# Editing an antibody against an ArsR family regulator

The target is a DNA-binding transcriptional regulator of the ArsR family, from Alphaproteobacteria.

Target sequence: MDINAALSAFGALSQKTRLEVFRLLINAGPAGMSAGDIGEVLGVRQNTMSANLSVLLQAGLVRNEREGRTVRYFADLEGTKELLTFLMADCCGGHPELCAQVMEAIACRKI

Its binding site is mostly helical, and the binder is an antibody Fv with a heavy and a light chain.

Starting design: VH: QVQLVQSGAEVKKPGASVKVSCKAFGYTFTDYYIHWVRQAPGQGLEWVGWIDPENGDTNYAQKFQGRVTMTRDTSISTAYMELSRLRSDDTAVYYCARMNIVGRALDIWGQGTMVTVSS VL: DIQMTQSPSSVSASVGDRVTIACRASESVKYFLNWYQQRPGKAPQLLIYAAIMLESGVPSRFSGSGSGTDFTLTINSLQPEDFATYYCQQARSDPSTFGGGTKLEIK

Predicted structure:
């Protein structure tokens, strides 16, 4: 991931609705959600939701799959990994113990 | 700091009315519905209704239709619930709560107001 | 009206245990399912919103799962402060309805 892709990803997350969509899809996990259900539960009109999902798609933060006549959305874990890897490049300036502290703090312990 | 502060405890006789206030702090009062939920002693939670402070629209549970009136005063960021023709089974703690649009969840609750109805 | 059936009505557990609480709706509520904790003498507090989202400031040992009609609240590594009553709430349609509650007691 280059710096322009990273800026695009942060730009996509720098809006309340898009941040909520991303967090919702992270928590939905492999089940994903339709755009209709996302919009309904977040209280967002479908035209606005479609625009928000498009921004997240282009940033590589969500992905979708066709399921019959509907489209389901998922958090893009590969895109998320690439963004976090970009931020943590160069092992914190040769101090990998500092990166380890950050990684430990964000580790999921519920699963 | 976002909070809801309710008026104090009330003791009423059957047939009377009670009006509970709920004052909002730390957020734009008209942006969020206010729900009212009651809890009889030792019992679960029971939804009474909501008010939209923006326009005064309300919706009440059928059980309370004709006995409950929800109002607001936007100049002092305060919601009110009035319950009339009180009976002993209206004895409960009455909560106001702010509804967040996401999930329609009640994310901020008042401290509750005990209303006791006894002869 | 949508009925919410919550089970068990009470559970006895020890600090460090994993506890699960179930909530079932009589018809689909999609993701409009919220979980609340109520400590004795206190107002309820939001734990989980939209079935699966952890409220800000709530410890990560709490999690919600499910959609539609069947929902679960899970508490990993129970702490002393978690001994309280828990309620689910559907918010898809008026009247909003709550489960009957689950009282979590220290063993």
């Amino acid at each position: 991931m280059d710096i322009n892709a990273a800026l695009s990803a942060f730009g996509a997350l720098s809006q309340k609705t898009r941040l909520e969509v991303f967090r919702l899809l992270i928590n939905a996990g492999p089940a994903g959600m339709s755009a209709g259900d996302i919009g309904e539960v977040l209280g967002v009109r479908q035209n606005t939701m479609s625009a928000n999902l498009s921004v997240l798609l282009q940033a590589g933060l969500v992905r979708n799959e066709r399921e019959g006549r509907t489209v389901r959305y998922f958090a893009d874990l590969e895109g998320t990994k690439e963004l976090l890897t970009f931020l943590m490049a160069d092992c914190c300036g040769g101090h990998p113990e500092l990166c380890a502290q950050v990684m430990e703090a964000i580790a999921c312990r519920k699963i | 700091q976002v909070q809801l502060v309710q008026s104090g405890a009330e003791v009423k006789k059957p047939g009377a009315s009670v009006k509970v206030s709920c004052k909002a702090f730390g957020y734009t009062f008209t942006d969020y519905y206010i729900h009212w939920v009651r809890q009889a002693p030792g019992q679960g939670l029971e939804w009474v209704g909501w008010i939209d402070p923006e326009n005064g629209d309300t919706n009440y549970a059928q059980k309370f239709q004709g006995r409950v009136t929800m109002t607001r005063d936007t100049s002092i960021s305060t919601a009110y619930m009035e319950l009339s023709r009180l009976r002993s089974d209206d004895t409960a703690v009455y909560y106001c709560a702010r509804m967040n649009i996401v999930g329609r969840a009640l994310d901020i609750w008042g401290q509750g107001t005990m209303v006791t109805v006894s002869s | 009206d949508i009925q919410m059936t919550q089970s068990p009505s009470s559970v006895s557990a020890s600090v460090g245990d994993r506890v699960t609480i179930a909530c079932r709706a009589s018809e689909s509520v999609k993701y409009f399912l919220n979980w609340y904790q109520q400590r004795p003498g206190k107002a309820p507090q939001l734990l989980i919103y939209a079935a699966i989202m952890l409220e800000s400031g709530v410890p990560s040992r709490f999690s919600g799962s499910g959609s539609g009609t069947d929902f679960t609240l899970t508490i990993n590594s129970l702490q002393p402060e978690d001994f309280a009553t828990y309620y689910c709430q559907q918010a898809r349609s008026d009247p909003s309805t709550f489960g009957g509650g689950t009282k979590l007691e220290i063993k």

The site mixes nonpolar residues (Leu24, Ala28, Met33, Val41, Leu42) with acidic ones (Glu20, Asp37, Glu40), alongside Arg23 and Asn27. Numbering runs sequentially along each chain, without an antibody scheme.

All structures and binding changes here are computed, and none has been confirmed by measurement. Each variant is built on and compared with the current lead, initially the starting design.

## 1. What do heavy V102I and light Y31I do?

Prediction: Computed binding drops sharply. In the lead, heavy Val102 rests on target Leu42, and light Tyr31 lies against target Met33 and Val41. Both positions stay hydrophobic, so shape may matter, but the variant has no reliable bound structure to show which edit is responsible.

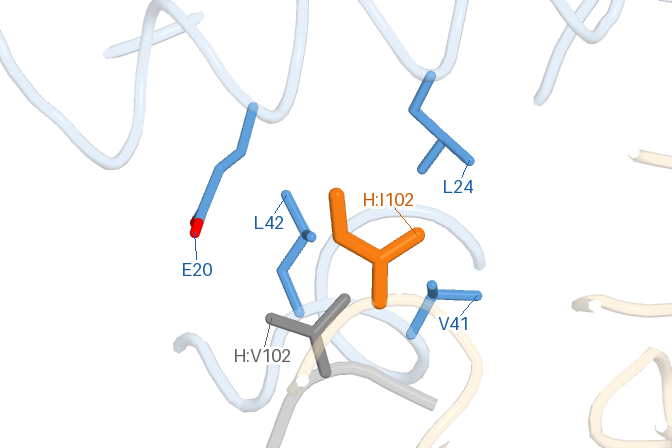
Heavy V102I near target Glu20, Leu24, Val41 and Leu42, with the old side chain gray, the new one orange and the target's residues blue. Here and below, any dashes link polar atoms that lie close in one sampled model; the text goes by what most predictions agree on, which may be fewer bonds.

## 2. How do heavy Y32H, M99F and V102F fare?

Prediction: The trio is strongly deleterious. Of the original residues, only heavy Val102 steadily touches the target, at Leu42. Two new phenyl rings might crowd the heavy CDR3 loop, though the model cannot place this variant with confidence.

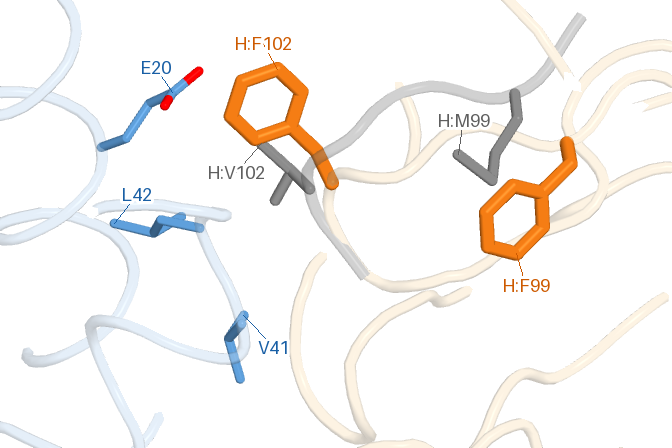
Heavy V102F and M99F with target Glu20, Val41 and Leu42.

## 3. What happens with light Y31M and I52T?

Prediction: The complex is greatly destabilized. Light Tyr31 gives up the ring that meets target Met33 and Val41, while light Ile52, which covers target Leu24, Asn27 and Ala28, becomes smaller and more polar. Poorer nonpolar packing is plausible, but the new contacts are uncertain.

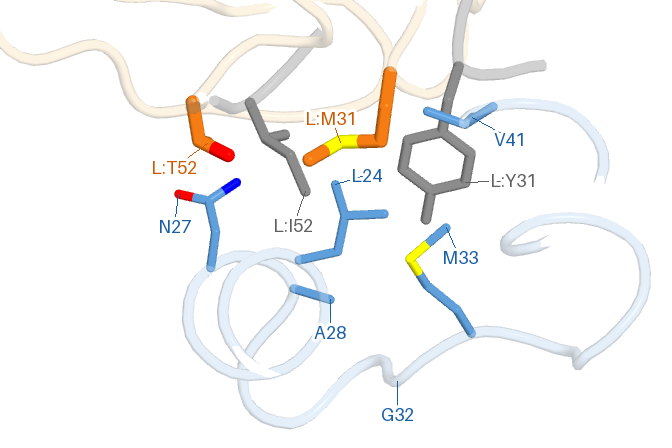
Light Y31M and I52T with target Leu24, Asn27, Ala28, Met33 and Val41.

## 4. What follows from heavy G103R with light M53Q and L54N?

Prediction: Computed binding goes far down, and no dependable pose emerges. In the lead, heavy Gly103 forms a backbone-to-backbone hydrogen bond with target Val41, a close approach that arginine could obstruct. Light Met53 lies across target Arg23, Leu24 and Asn27, and light Leu54 grazes Arg23, so polar amides there may also cost packing.

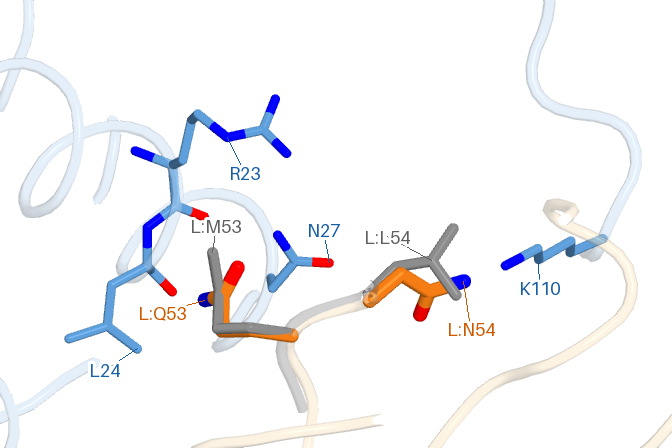
Light M53Q and L54N, overlaid on the earlier design's pose, with target Arg23, Leu24, Asn27 and Lys110.

## 5. What do heavy I101Q and G103D do alongside light M53A?

Prediction: Together they are highly deleterious. Heavy Ile101 normally leans on target Gly43, and alanine removes most of the light Met53 side chain that reaches target Leu24 and its neighbours. Heavy Asp103 would also bring negative charge toward an acidic helix. Without a trustworthy pose, these possible costs cannot be separated.

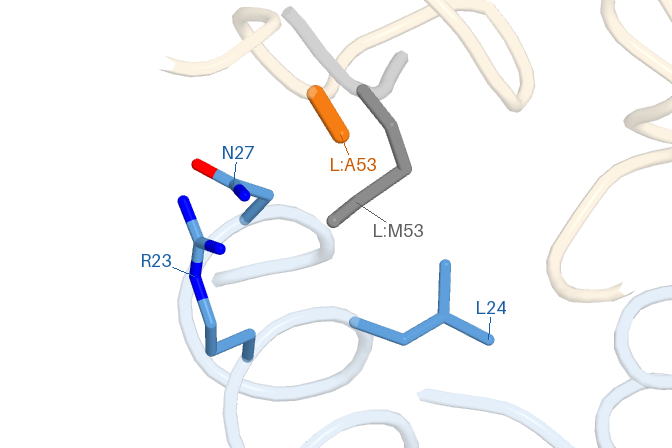
Light M53A with target Arg23, Leu24 and Asn27.

## 6. How do heavy Y33I and light I52V fare?

Prediction: The pair stabilizes the complex and is carried forward as the current lead. Heavy position 33 has no lasting target contact before or after. Light Val52 keeps target Asn27 but no longer reaches Leu24 or Ala28.

Its neighbours adjust: light Tyr31 picks up target Leu24, light Tyr49 hydrogen-bonds to target Glu20, and light Met53 trades Asn27 for Glu20. This rearrangement may explain the gain, though neither edit can be credited alone.

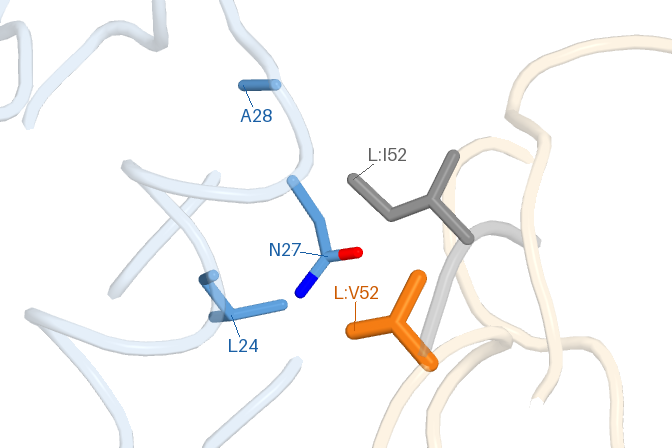
Light I52V with target Leu24, Asn27 and Ala28.

## 7. What happens with light V52A?

Prediction: Computed binding goes down, so valine stays. Light Ala52 still touches target Asn27, which gains a hydrogen bond with the backbone of light Gly66, but light Tyr31 loses target Leu24. A lone methyl group may be too small to support the surrounding packing.

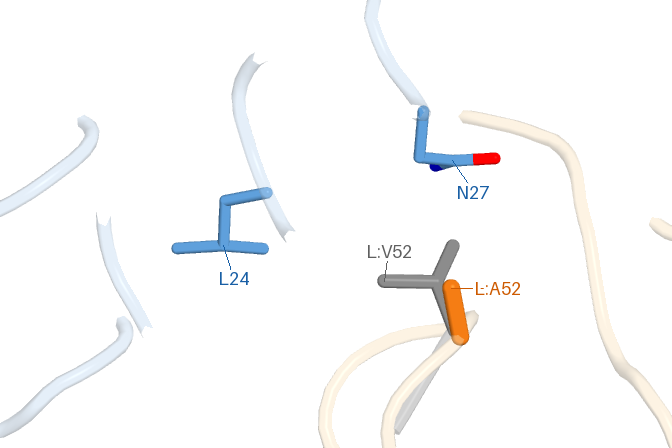
Light V52A with target Leu24 and Asn27.

## 8. What happens with light V52F?

Prediction: The edit is beneficial and joins heavy Y33I in the current lead. Where valine met only target Asn27, light Phe52 spans Leu24, Asn27 and Ala28. Light Tyr31 exchanges target Leu24 for Asp37, light Met53 returns from Glu20 to Asn27, and light Tyr49 loses its hydrogen bond to Glu20. A broad ring against the helix seems to outweigh that loss.

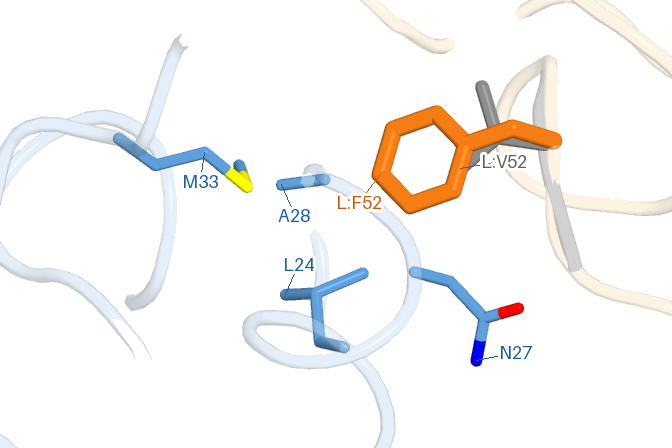
Light V52F, with the old binder overlaid on the new pose, near target Leu24, Asn27, Ala28 and Met33.

## 9. What do light K30N and Y31N do?

Prediction: They strongly destabilize the complex. The salt bridge from light Lys30 to target Glu40 disappears, leaving neutral Asn30 with only glancing contacts. Light Tyr31 covered target Met33, Asp37 and Val41, whereas Asn31 touches Leu24 and Val41 and hydrogen-bonds to Asn27.

The antibody also shifts: light Phe52 swaps target Ala28 for Arg23, and light Met53 loses Arg23 and Asn27. The new hydrogen bond apparently cannot replace a charge pair and a ring.

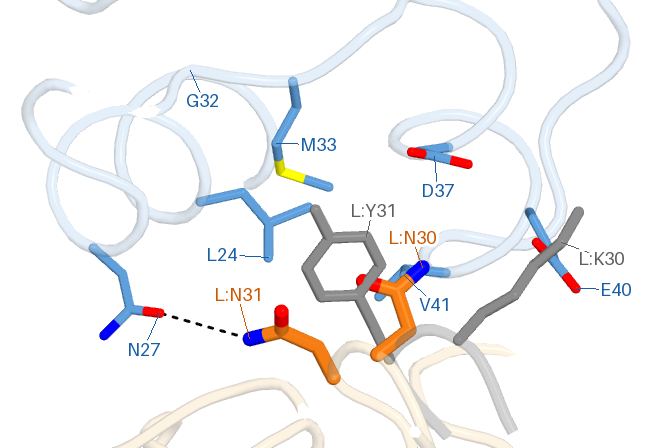
Light K30N and Y31N with target Leu24, Asn27, Met33, Asp37, Glu40 and Val41.

## 10. What follows from light Y31S and Y49G?

Prediction: Computed binding falls steeply, with no reliable placement of the antibody. Serine is probably too short to cover target Met33, Asp37 and Val41 as light Tyr31 does. Light Tyr49, a framework residue, only brushes target Arg23, but its ring may support nearby loops.

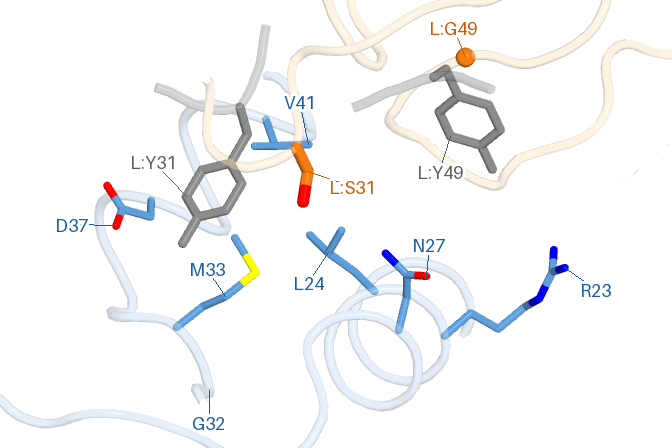
Light Y31S and Y49G with target Arg23, Met33, Asp37 and Val41.

## 11. How do light Y31M, Y49S and F52I fare?

Prediction: The combination is severely deleterious. It strips the light chain of the rings facing target Met33 and Val41, Arg23, and the patch around Asn27. Isoleucine sat at light 52 in the starting complex, which casts suspicion on the tyrosine edits, but the bound structure is too uncertain to tell.

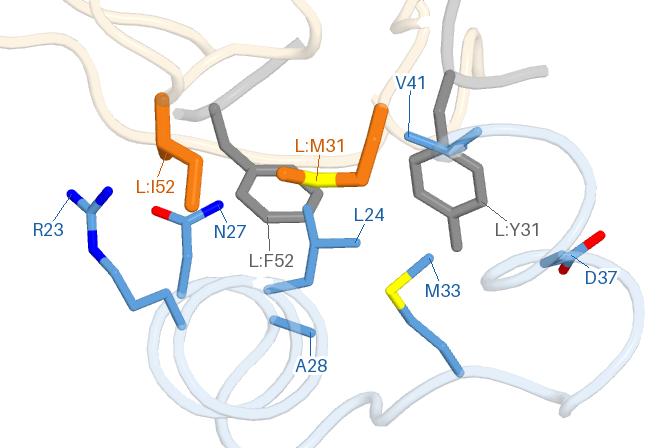
Light Y31M and F52I with target Leu24, Asn27, Ala28, Met33, Asp37 and Val41.

## 12. What do heavy I101T and V102L do alongside light F52Y?

Prediction: The complex becomes much less stable, and its geometry is unresolved. Heavy Ile101 only skims target Val41 through Gly43 in this lead. Leucine changes the branching of heavy 102 against target Leu42, while tyrosine adds a hydroxyl that may be costly to bury near target Leu24 and Ala28.

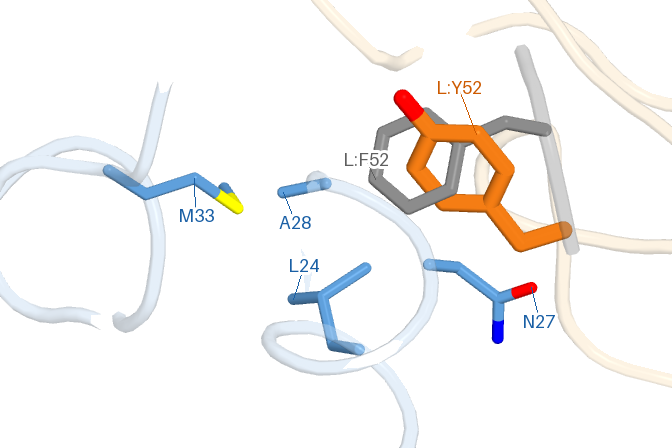
Light F52Y with target Leu24, Asn27, Ala28 and Met33.

## 13. What happens with heavy N100Q and light S96T?

Prediction: The pair is essentially neutral and is not kept. Neither position holds a steady target contact before or after. Each edit adds one carbon while preserving the polar group, which probably disturbs little.

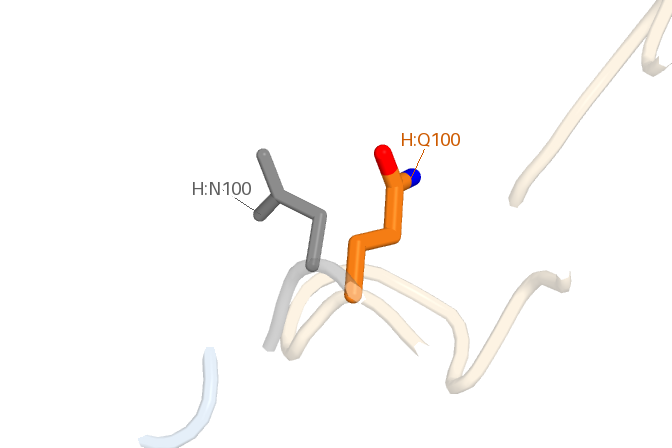
Heavy N100Q, with no target residue close enough to draw.

## 14. What does heavy V102F do?

Prediction: Computed binding drops greatly. Heavy Phe102 retains valine's contact with target Leu42 and also reaches Lys16 and Glu20, while light Tyr49 regains its hydrogen bond to Glu20. The added contacts do not explain the loss, although a nonpolar ring leaning toward charged side chains may be poorly placed.

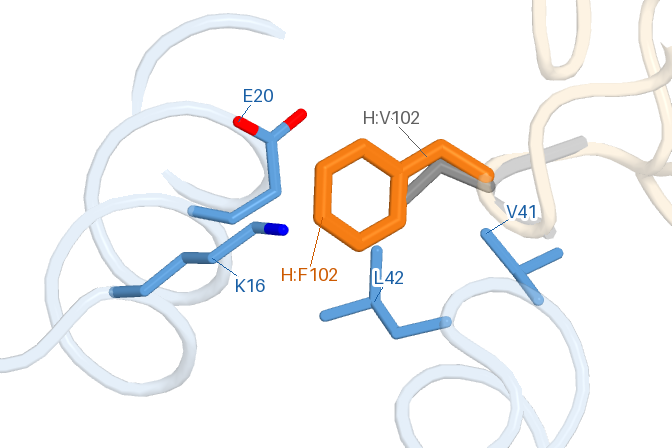
Heavy V102F with target Lys16, Glu20, Val41 and Leu42.

## 15. What follows from heavy V102F with light F52V and M53T?

Prediction: The set is strongly deleterious. It repeats the ring beside target Leu42 and shortens both light-chain residues that cover target Leu24 and Asn27. No credible pose results, but the outcome agrees with the single edits in variants 8 and 14.

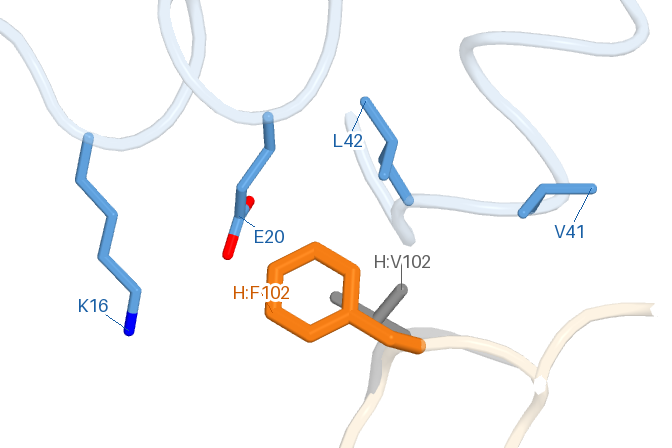
Heavy V102F, overlaid on the earlier design's pose, with target Lys16, Glu20, Val41 and Leu42.

## 16. How does heavy V102Y fare with light F32Y and F52I?

Prediction: These edits greatly destabilize the complex. In the lead, light Phe32 sits against target Glu40 and Val41, and heavy Val102 against Leu42. New hydroxyls there may lack partners, and light 52 loses its ring over target Leu24, Asn27 and Ala28. With no settled pose, the cause remains open.

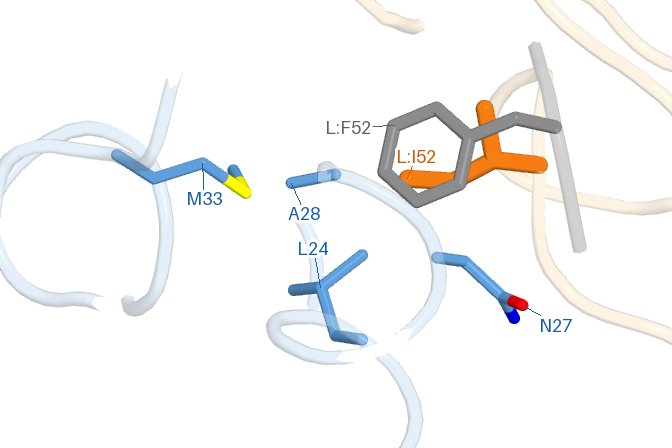
Light F52I with target Leu24, Asn27, Ala28 and Met33.

## 17. What do heavy N100R and V102F do alongside light D94S?

Prediction: Computed binding goes up, and all three edits are kept. Heavy Phe102 now contacts target Glu20, Leu24, Val41 and Leu42, a broader footprint than valine's and a more hydrophobic setting than in variant 14.

Heavy 100 and light 94 make no steady target contact before or after. Their edits may reposition the ring indirectly, or suit the acidic site by making the antibody more positive. The contacts do not reveal which edit rescues the phenylalanine.

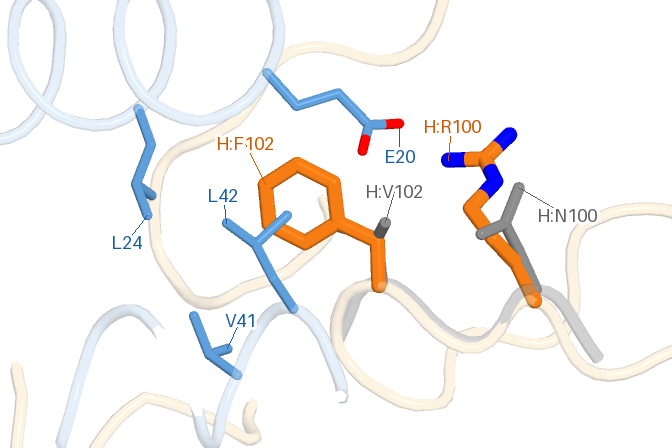
Heavy V102F and N100R with target Glu20, Leu24, Val41 and Leu42.

## The resulting design

Variant 17 is the best overall, with predicted binding far above the start. It carries heavy Y33I, N100R and V102F, plus light I52F and D94S.

Final design: VH: QVQLVQSGAEVKKPGASVKVSCKAFGYTFTDYIIHWVRQAPGQGLEWVGWIDPENGDTNYAQKFQGRVTMTRDTSISTAYMELSRLRSDDTAVYYCARMRIFGRALDIWGQGTMVTVSS VL: DIQMTQSPSSVSASVGDRVTIACRASESVKYFLNWYQQRPGKAPQLLIYAAFMLESGVPSRFSGSGSGTDFTLTINSLQPEDFATYYCQQARSSPSTFGGGTKLEIK

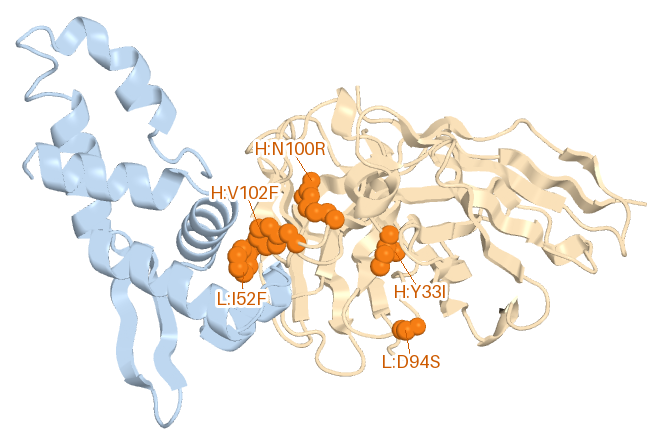
The whole final complex, with the target pale blue, the binder pale orange and side chains that differ from the start as orange spheres.

## What this target wants from a binder

The predictions favor broad hydrophobic cover of the target's helices. The clearest case is light 52, where phenylalanine over target Leu24, Asn27 and Ala28 outperforms valine, and valine outperforms alanine. Light Met53 extends that cover to target Arg23, while light Tyr31 and Phe32 both present rings to target Val41.

Polar contacts complete the confidently modelled final interface. Positively charged light Lys30 pairs with target Asp37 and Glu40, compact heavy Gly103 hydrogen-bonds to the backbone of target Val41, and light Asn76 bonds to the backbone of target Lys110.

Heavy 102 appears to need a hydrophobic side chain on target Leu42, with its best size depending on context. Phenylalanine is favored together with heavy N100R and light D94S, yet strongly disfavored alone.

The predictions argue against replacing light Tyr31, light Met53 or heavy Gly103. Every variant that does so loses much of its computed binding, although each carries other edits too. They favor keeping those residues, the light-chain rings and the lysine facing the target's acidic patch.